# Shaping a minibinder for dihydroorotate dehydrogenase

The target is dihydroorotate dehydrogenase from rosids, possibly a single domain of it.

Target sequence: MAAKEEATASESEEYVYRISTAKEWEELQKDGSIFGGDLDKSSGFIHLSKLDQVRSTLQNFFLNTTLELYLLQVDAKKLGDGLVYEVVDGINSFPHFYGPSGSYIPLPLDAVTKAEKITISNGQFNCNLLN

Starting binder: QFSKPPDAFGGLAQSIIAHFYRLFRRAAERGDLEGQERVFEGLLASLRVIAESSDYSERARRAAREYIRIYRRDLRAVRRRRRAQ

Here is the predicted structure of the unmutated complex.
Amino acid sequence: MAAKEEATASESEEYVYRISTAKEWEELQKDGSIFGGDLDKSSGFIHLSKLDQVRSTLQNFFLNTTLELYLLQVDAKKLGDGLVYEVVDGINSFPHFYGPSGSYIPLPLDAVTKAEKITISNGQFNCNLLN
Amino acid sequence: QFSKPPDAFGGLAQSIIAHFYRLFRRAAERGDLEGQERVFEGLLASLRVIAESSDYSERARRAAREYIRIYRRDLRAVRRRRRAQ
């Protein structure tokens, strides 16, 4: 009876999250929107995360990083129909942000409700949003 | 003929692969071999961004190189089927 728990995985949450470099966060604040980095450009959409996917993404992609990172909390409602949860094997889903007809559009600053610097202590990534 | 990735690489890689798997399924349902080829080319381009970037961990870069080997085989298989048409 996986349907009950699978149903919650297919529904939107109030927030989605972006792991941004300090440079990206500065550009977002300056320009009012960002297209993201090379990975977003090559993929053709803005990559986002559910809250419970953030720690594993940091651990797998940013372990031992020298980059300064920020966790951006993004209001899912502000992304509207552009926010799509991509399902894998019917179990996990991953938020993506698309423009109309799957176009590549920038993430707006107006959707960001919090931004917190991610600190690293004893191999653990921390910020208030992750507690 | 879209190979299943090894477990446990994490959400960003799963997100990329899921996106391209969805596009592959659509092309496959139409019998669109050209579309299938384009899907693998796009997936490989994204994996190369990870494999070649100093912004990501050594673990992520190594995993991306392994995925590139896997999906290059899948791409070659699609190209062989196109030539047999």

All structures and changes in binding described here are computational predictions, untested by experiment.

## Helix 2 and the loop after it

What does S46R do in the binder's second helix?

Result: Predicted affinity decreases sharply. Binder Ser46 hydrogen-bonds to target Ser42 and Ser43, whereas arginine presses against them and bonds to the Ser42 backbone. The long, charged side chain probably fits poorly so close to the target.

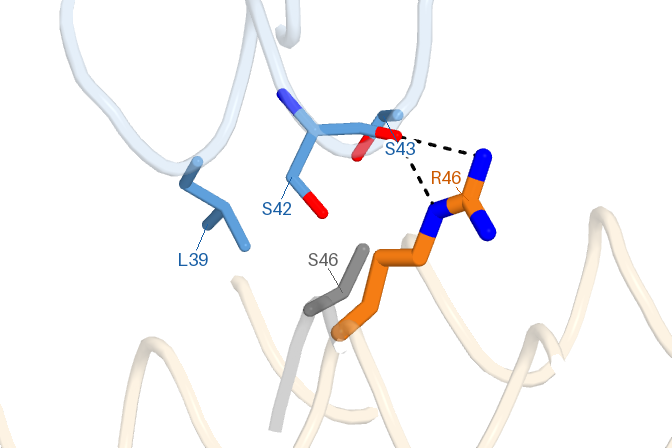
S46R near target Leu39, Ser42 and Ser43, with the old side chain gray, the new one orange and target residues blue. In every panel, a dashed line is a polar contact in that particular model; some don't hold up in repeat predictions, and the text doesn't count them.

How does the uncharged S46M compare with the starting design?

Result: Predicted affinity decreases. Methionine lies against target Leu39, Ser42 and Ser43 without serine's hydrogen bonds. Since a neutral side chain also hurts, bulk is a plausible shared cause.

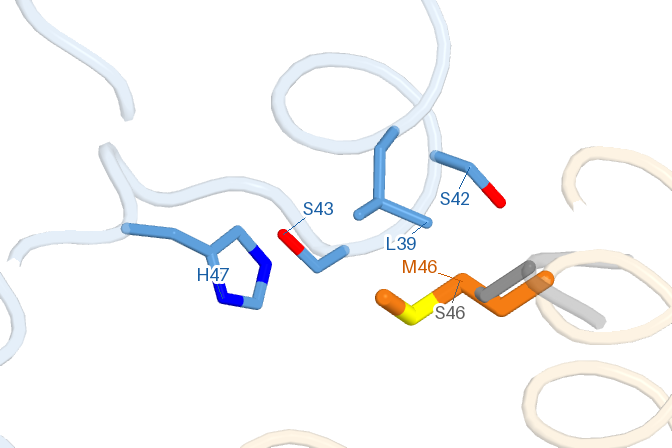
S46M beside target Leu39, Ser42, Ser43 and His47.

What happens with Y56V, in the loop after helix 2?

Result: This step lowers predicted affinity. Binder Tyr56 touches target Phe61 and Phe62, but valine reaches only Phe61. It seems too short to cover this aromatic patch.

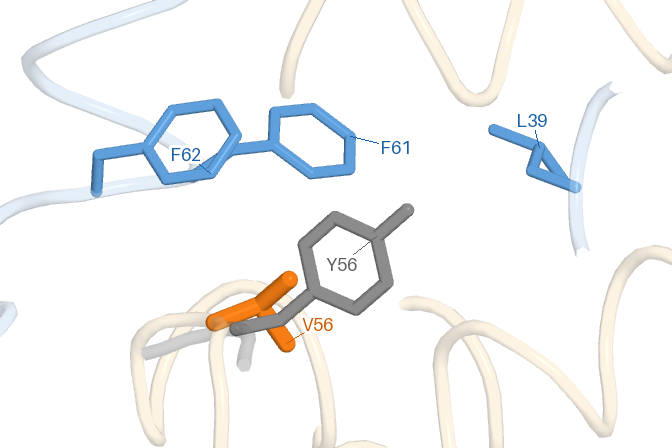
Y56V with target Leu39, Phe61 and Phe62.

## Helix 1 and the loop before it

Does A8S, which adds a hydroxyl ahead of helix 1, matter?

Result: Predicted affinity is about the same. Neither alanine nor serine makes lasting contact with the target. The starting design remains the template, the best design so far on which each step builds.

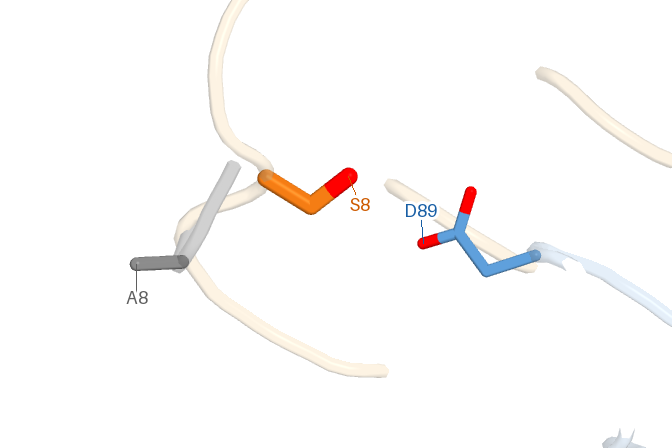
A8S near target Asp89.

What about A8P at the same spot?

Result: There is little change in predicted affinity, and the mutation is set aside. Proline restricts the backbone, but like alanine it has no stable partner on the target.

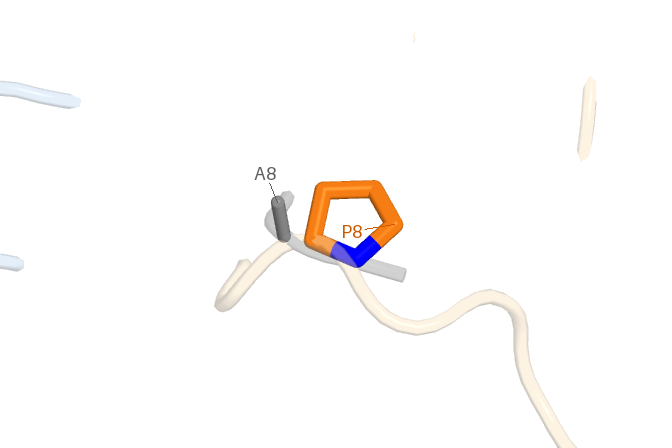
A8P, with no target residue close enough to draw.

How does helix 1 respond to S15M?

Result: A large decrease in predicted affinity follows. Binder Ser15 sits against target Phe94 and hydrogen-bonds to His96. Methionine touches target Val88, Phe94 and His96 but forfeits the bond, and binder Gln14 loses contact with Phe94. The site appears to suit a small polar group.

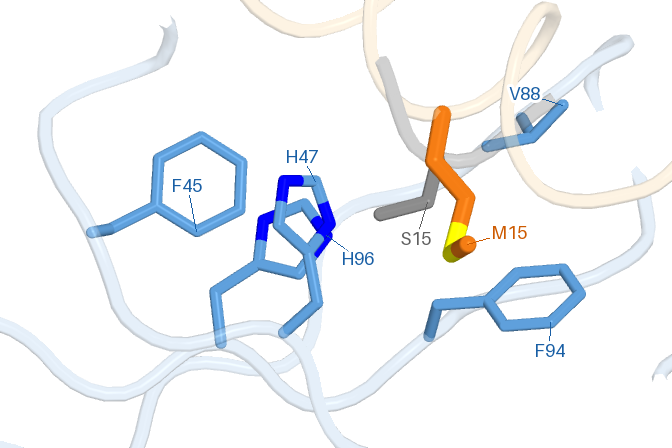
S15M among target Phe45, His47, Val88, Phe94 and His96.

## Across helices 1 and 2

What comes of combining A8N/A18N/R22I/S46H?

Result: Predicted affinity decreases steeply. In the template, binder Ala18 touches target Val88, binder Arg22 forms a salt bridge with target Glu86 and a hydrogen bond to Tyr98, and binder Ser46 bonds to the target serines. The mutant cannot be placed reliably, so its contacts are unknown. A bulky His46 would fit the earlier pattern, but no mutation can be singled out.

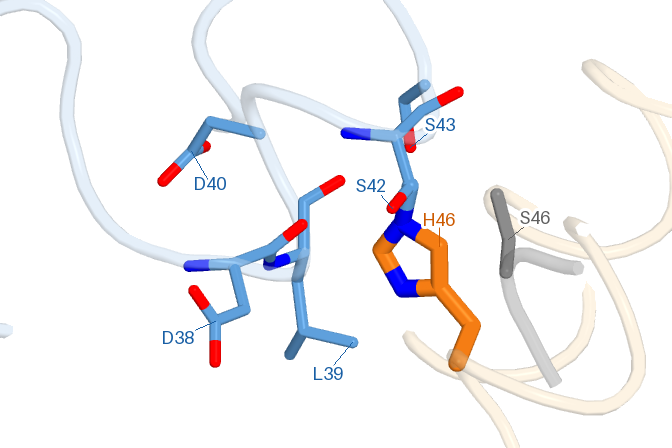
S46H near target Asp38, Leu39, Asp40, Ser42 and Ser43.

What does L47F do in helix 2?

Result: Predicted affinity increases, and this design becomes the template. Neither leucine nor phenylalanine at binder position 47 steadily touches the target. Elsewhere, binder Asp55 gains a backbone hydrogen bond to target Thr65, while binder Ile16 and Ile50 lose contact with target His47 and Phe61, respectively. The ring may adjust the binder's internal packing, but the contacts do not clearly explain the gain.

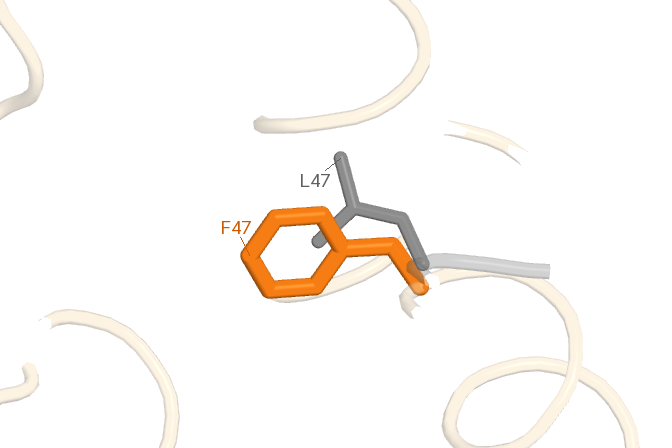
L47F, with no target residue within drawing range.

How does the new template take F9Y/I16Y/H19F/S46D?

Result: The combination greatly decreases predicted affinity. Binder Tyr9 loses the hold that Phe9 has on target Asn60 and Phe61. Binder Tyr16 trades target Leu39 for a hydrogen bond to His47, while binder Phe19 lacks histidine's bond to target Tyr98. Binder Asp46 still bonds to the target serines, but binder Leu12 loses target Leu39 and His47. Disturbed packing around helix 1 may contribute, though the individual effects cannot be separated.

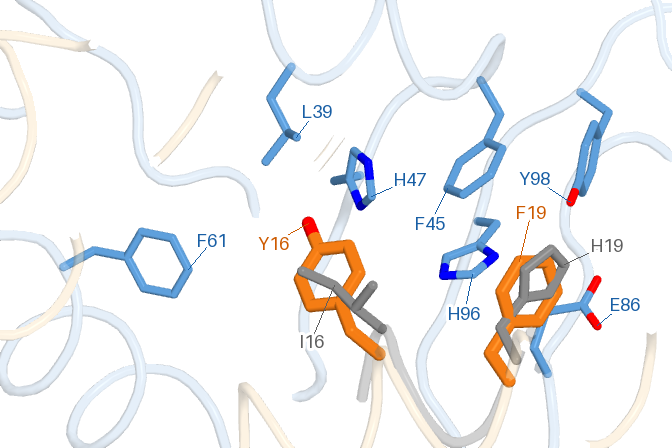
H19F and I16Y, with the old binder overlaid on the new pose, near target Leu39, Phe45, His47, Glu86, His96 and Tyr98.

## The loop by target Phe61 and the patch around Leu39

What follows from S57W in the loop before helix 3?

Result: Predicted affinity holds roughly level, so the template keeps Ser57. Tryptophan gives up serine's hydrogen bond to the target Asn60 backbone and rests against Asn60 and Leu63. The main-chain bond to target Phe61 survives, which may explain the tolerance.

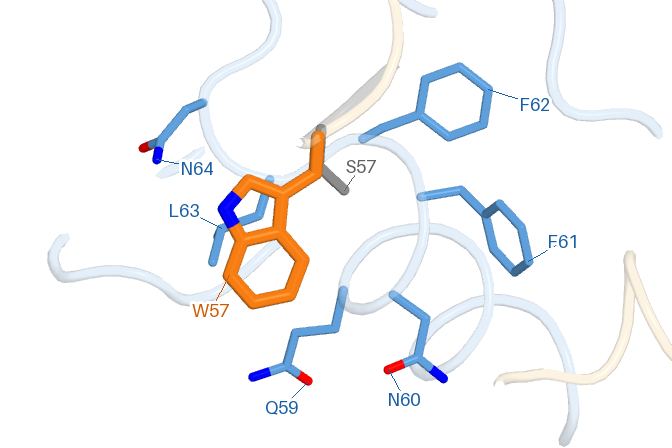
S57W alongside target residues Gln59 through Asn64.

Back on helix 1, what is the effect of I16T?

Result: Predicted affinity increases, and Thr16 joins Phe47 in the template. Binder Ile16 leans on target Leu39, whereas threonine only grazes Leu39, Ser43 and His47. The bond from binder Asp55 to target Thr65 also disappears. A smaller, more polar residue may sit more comfortably by this partly polar patch, although no firm new contact accounts for the gain.

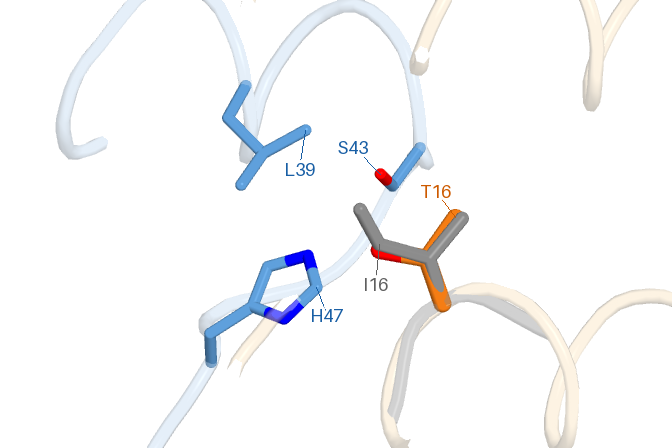
I16T facing target Leu39, Ser43 and His47.

## Helix 3 and the start of helix 1

Does reversing a charge on helix 3 with R72E make a difference?

Result: Predicted affinity barely moves, and Arg72 stays. Neither side chain engages the target consistently, so the charge probably matters little to the interface.

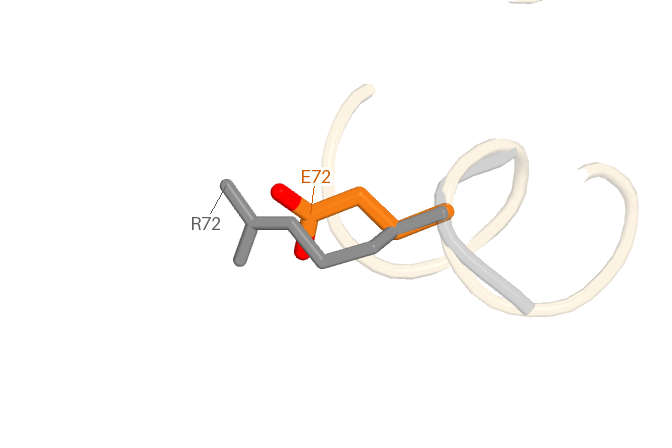
R72E, with no target residue near enough to show.

How does A8P/F9L/Q14D/A64T fare?

Result: This step increases predicted affinity, and all four mutations enter the template. Binder Leu9 preserves phenylalanine's contacts with target Asn60 and Phe61, and binder Asp14 preserves glutamine's with target Val88 and Phe94. Binder positions 8 and 64 make no lasting contact before or after.

The new contacts arise nearby: binder Leu12, Ala13 and Ala18 meet target Phe62, Phe61 and Glu86, respectively. Helix 1 may be seated more snugly. A8P alone is neutral on the starting template, and no single mutation can take the credit here.

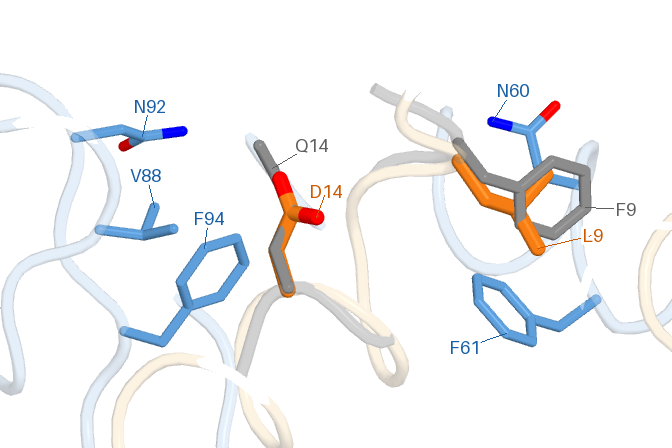
F9L and Q14D with target Asn60, Phe61, Val88, Asn92 and Phe94.

What about R82L, near the end of helix 3?

Result: Predicted affinity is essentially unchanged, and the template retains Arg82. Whether charged or hydrophobic, this position has no steady partner on the target.

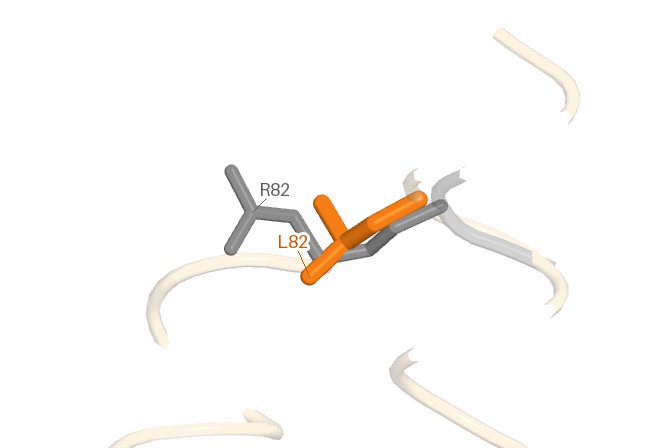
R82L, with no target residue close enough to appear.

## Contacts with target Glu86, Ser42 and Phe62

What does R22S do on helix 1?

Result: Predicted affinity stays about where it is, so the mutation is not adopted. Binder Arg22 pairs with target Glu86 and hydrogen-bonds to Tyr98, while serine merely brushes Glu86. The salt bridge may bring little net benefit, as often happens when water competes for charged groups.

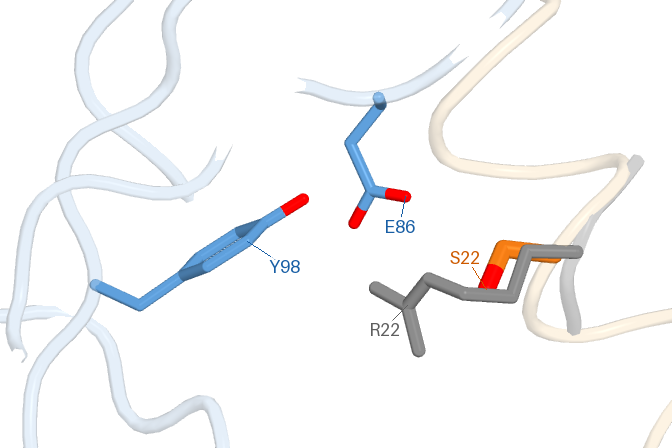
R22S opposite target Glu86 and Tyr98.

How does S46A compare with the template?

Result: No clear shift in predicted affinity emerges, and Ser46 remains. Alanine loses the side-chain hydrogen bonds to target Ser42 and Ser43 but keeps a backbone bond to Ser42. Alongside arginine and methionine, this suggests that small size matters more than the hydroxyl.

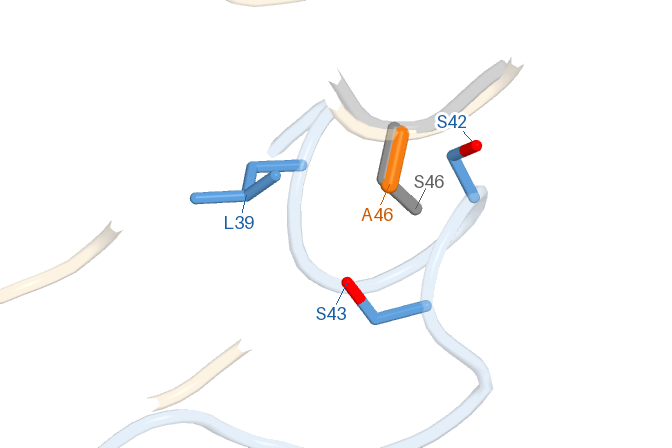
S46A next to target Leu39, Ser42 and Ser43.

What happens when Y56K replaces the loop's aromatic ring?

Result: Predicted affinity is much the same, leaving Tyr56 in place. Like tyrosine, lysine touches target Phe61 and Phe62, presumably through its long hydrocarbon stem. The contrast with valine, albeit on an earlier template, suggests that reach counts for more than aromaticity.

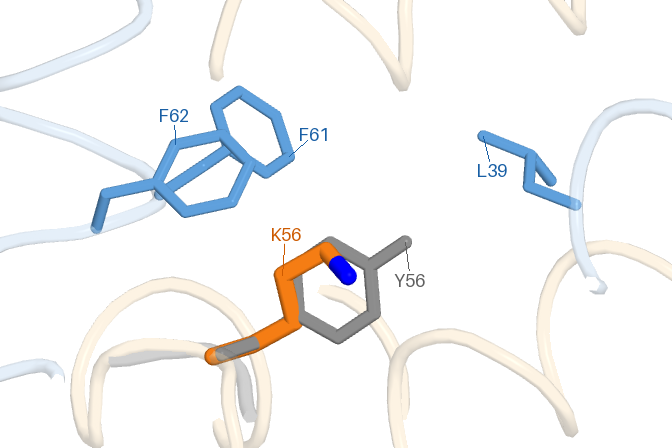
Y56K beside target Leu39, Phe61 and Phe62.

## What this target wants from a binder

The best design carries A8P/F9L/Q14D/I16T/L47F/A64T. Its predicted affinity is far higher than the starting binder's, and its interface is modelled with confidence.

Final binder: QFSKPPDPLGGLADSTIAHFYRLFRRAAERGDLEGQERVFEGLLASFRVIAESSDYSERARRATREYIRIYRRDLRAVRRRRRAQ

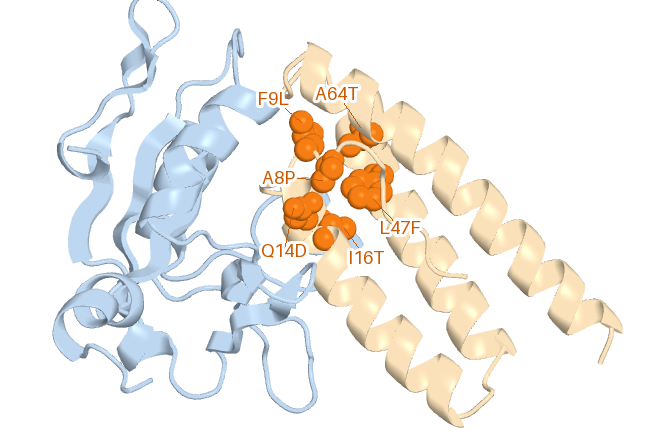
The final complex, with the target pale blue, the binder pale orange and side chains that differ from the start as orange spheres.

The predictions favor hydrophobic cover for target Leu39, Phe61 and Phe62, supplied here by binder Leu9, Leu12, Ala13, Val49, Ile50, Tyr56 and Ala60. Binder position 56 appears to need enough length to reach Phe62, while position 57 bonds through its backbone and accepts serine or tryptophan.

On the binder's first helix, they favor a small polar Ser15 facing target His96, and threonine over isoleucine at position 16. Binder His19 retains its hydrogen bond to target Tyr98, though it is never tested alone, and the Arg22 salt bridge looks dispensable. On helix 2, they favor serine or alanine at position 46 and phenylalanine at 47, whose benefit seems indirect.

The changes to avoid, by these predictions, are bulky side chains at binder positions 15 and 46 and a short one such as valine at 56.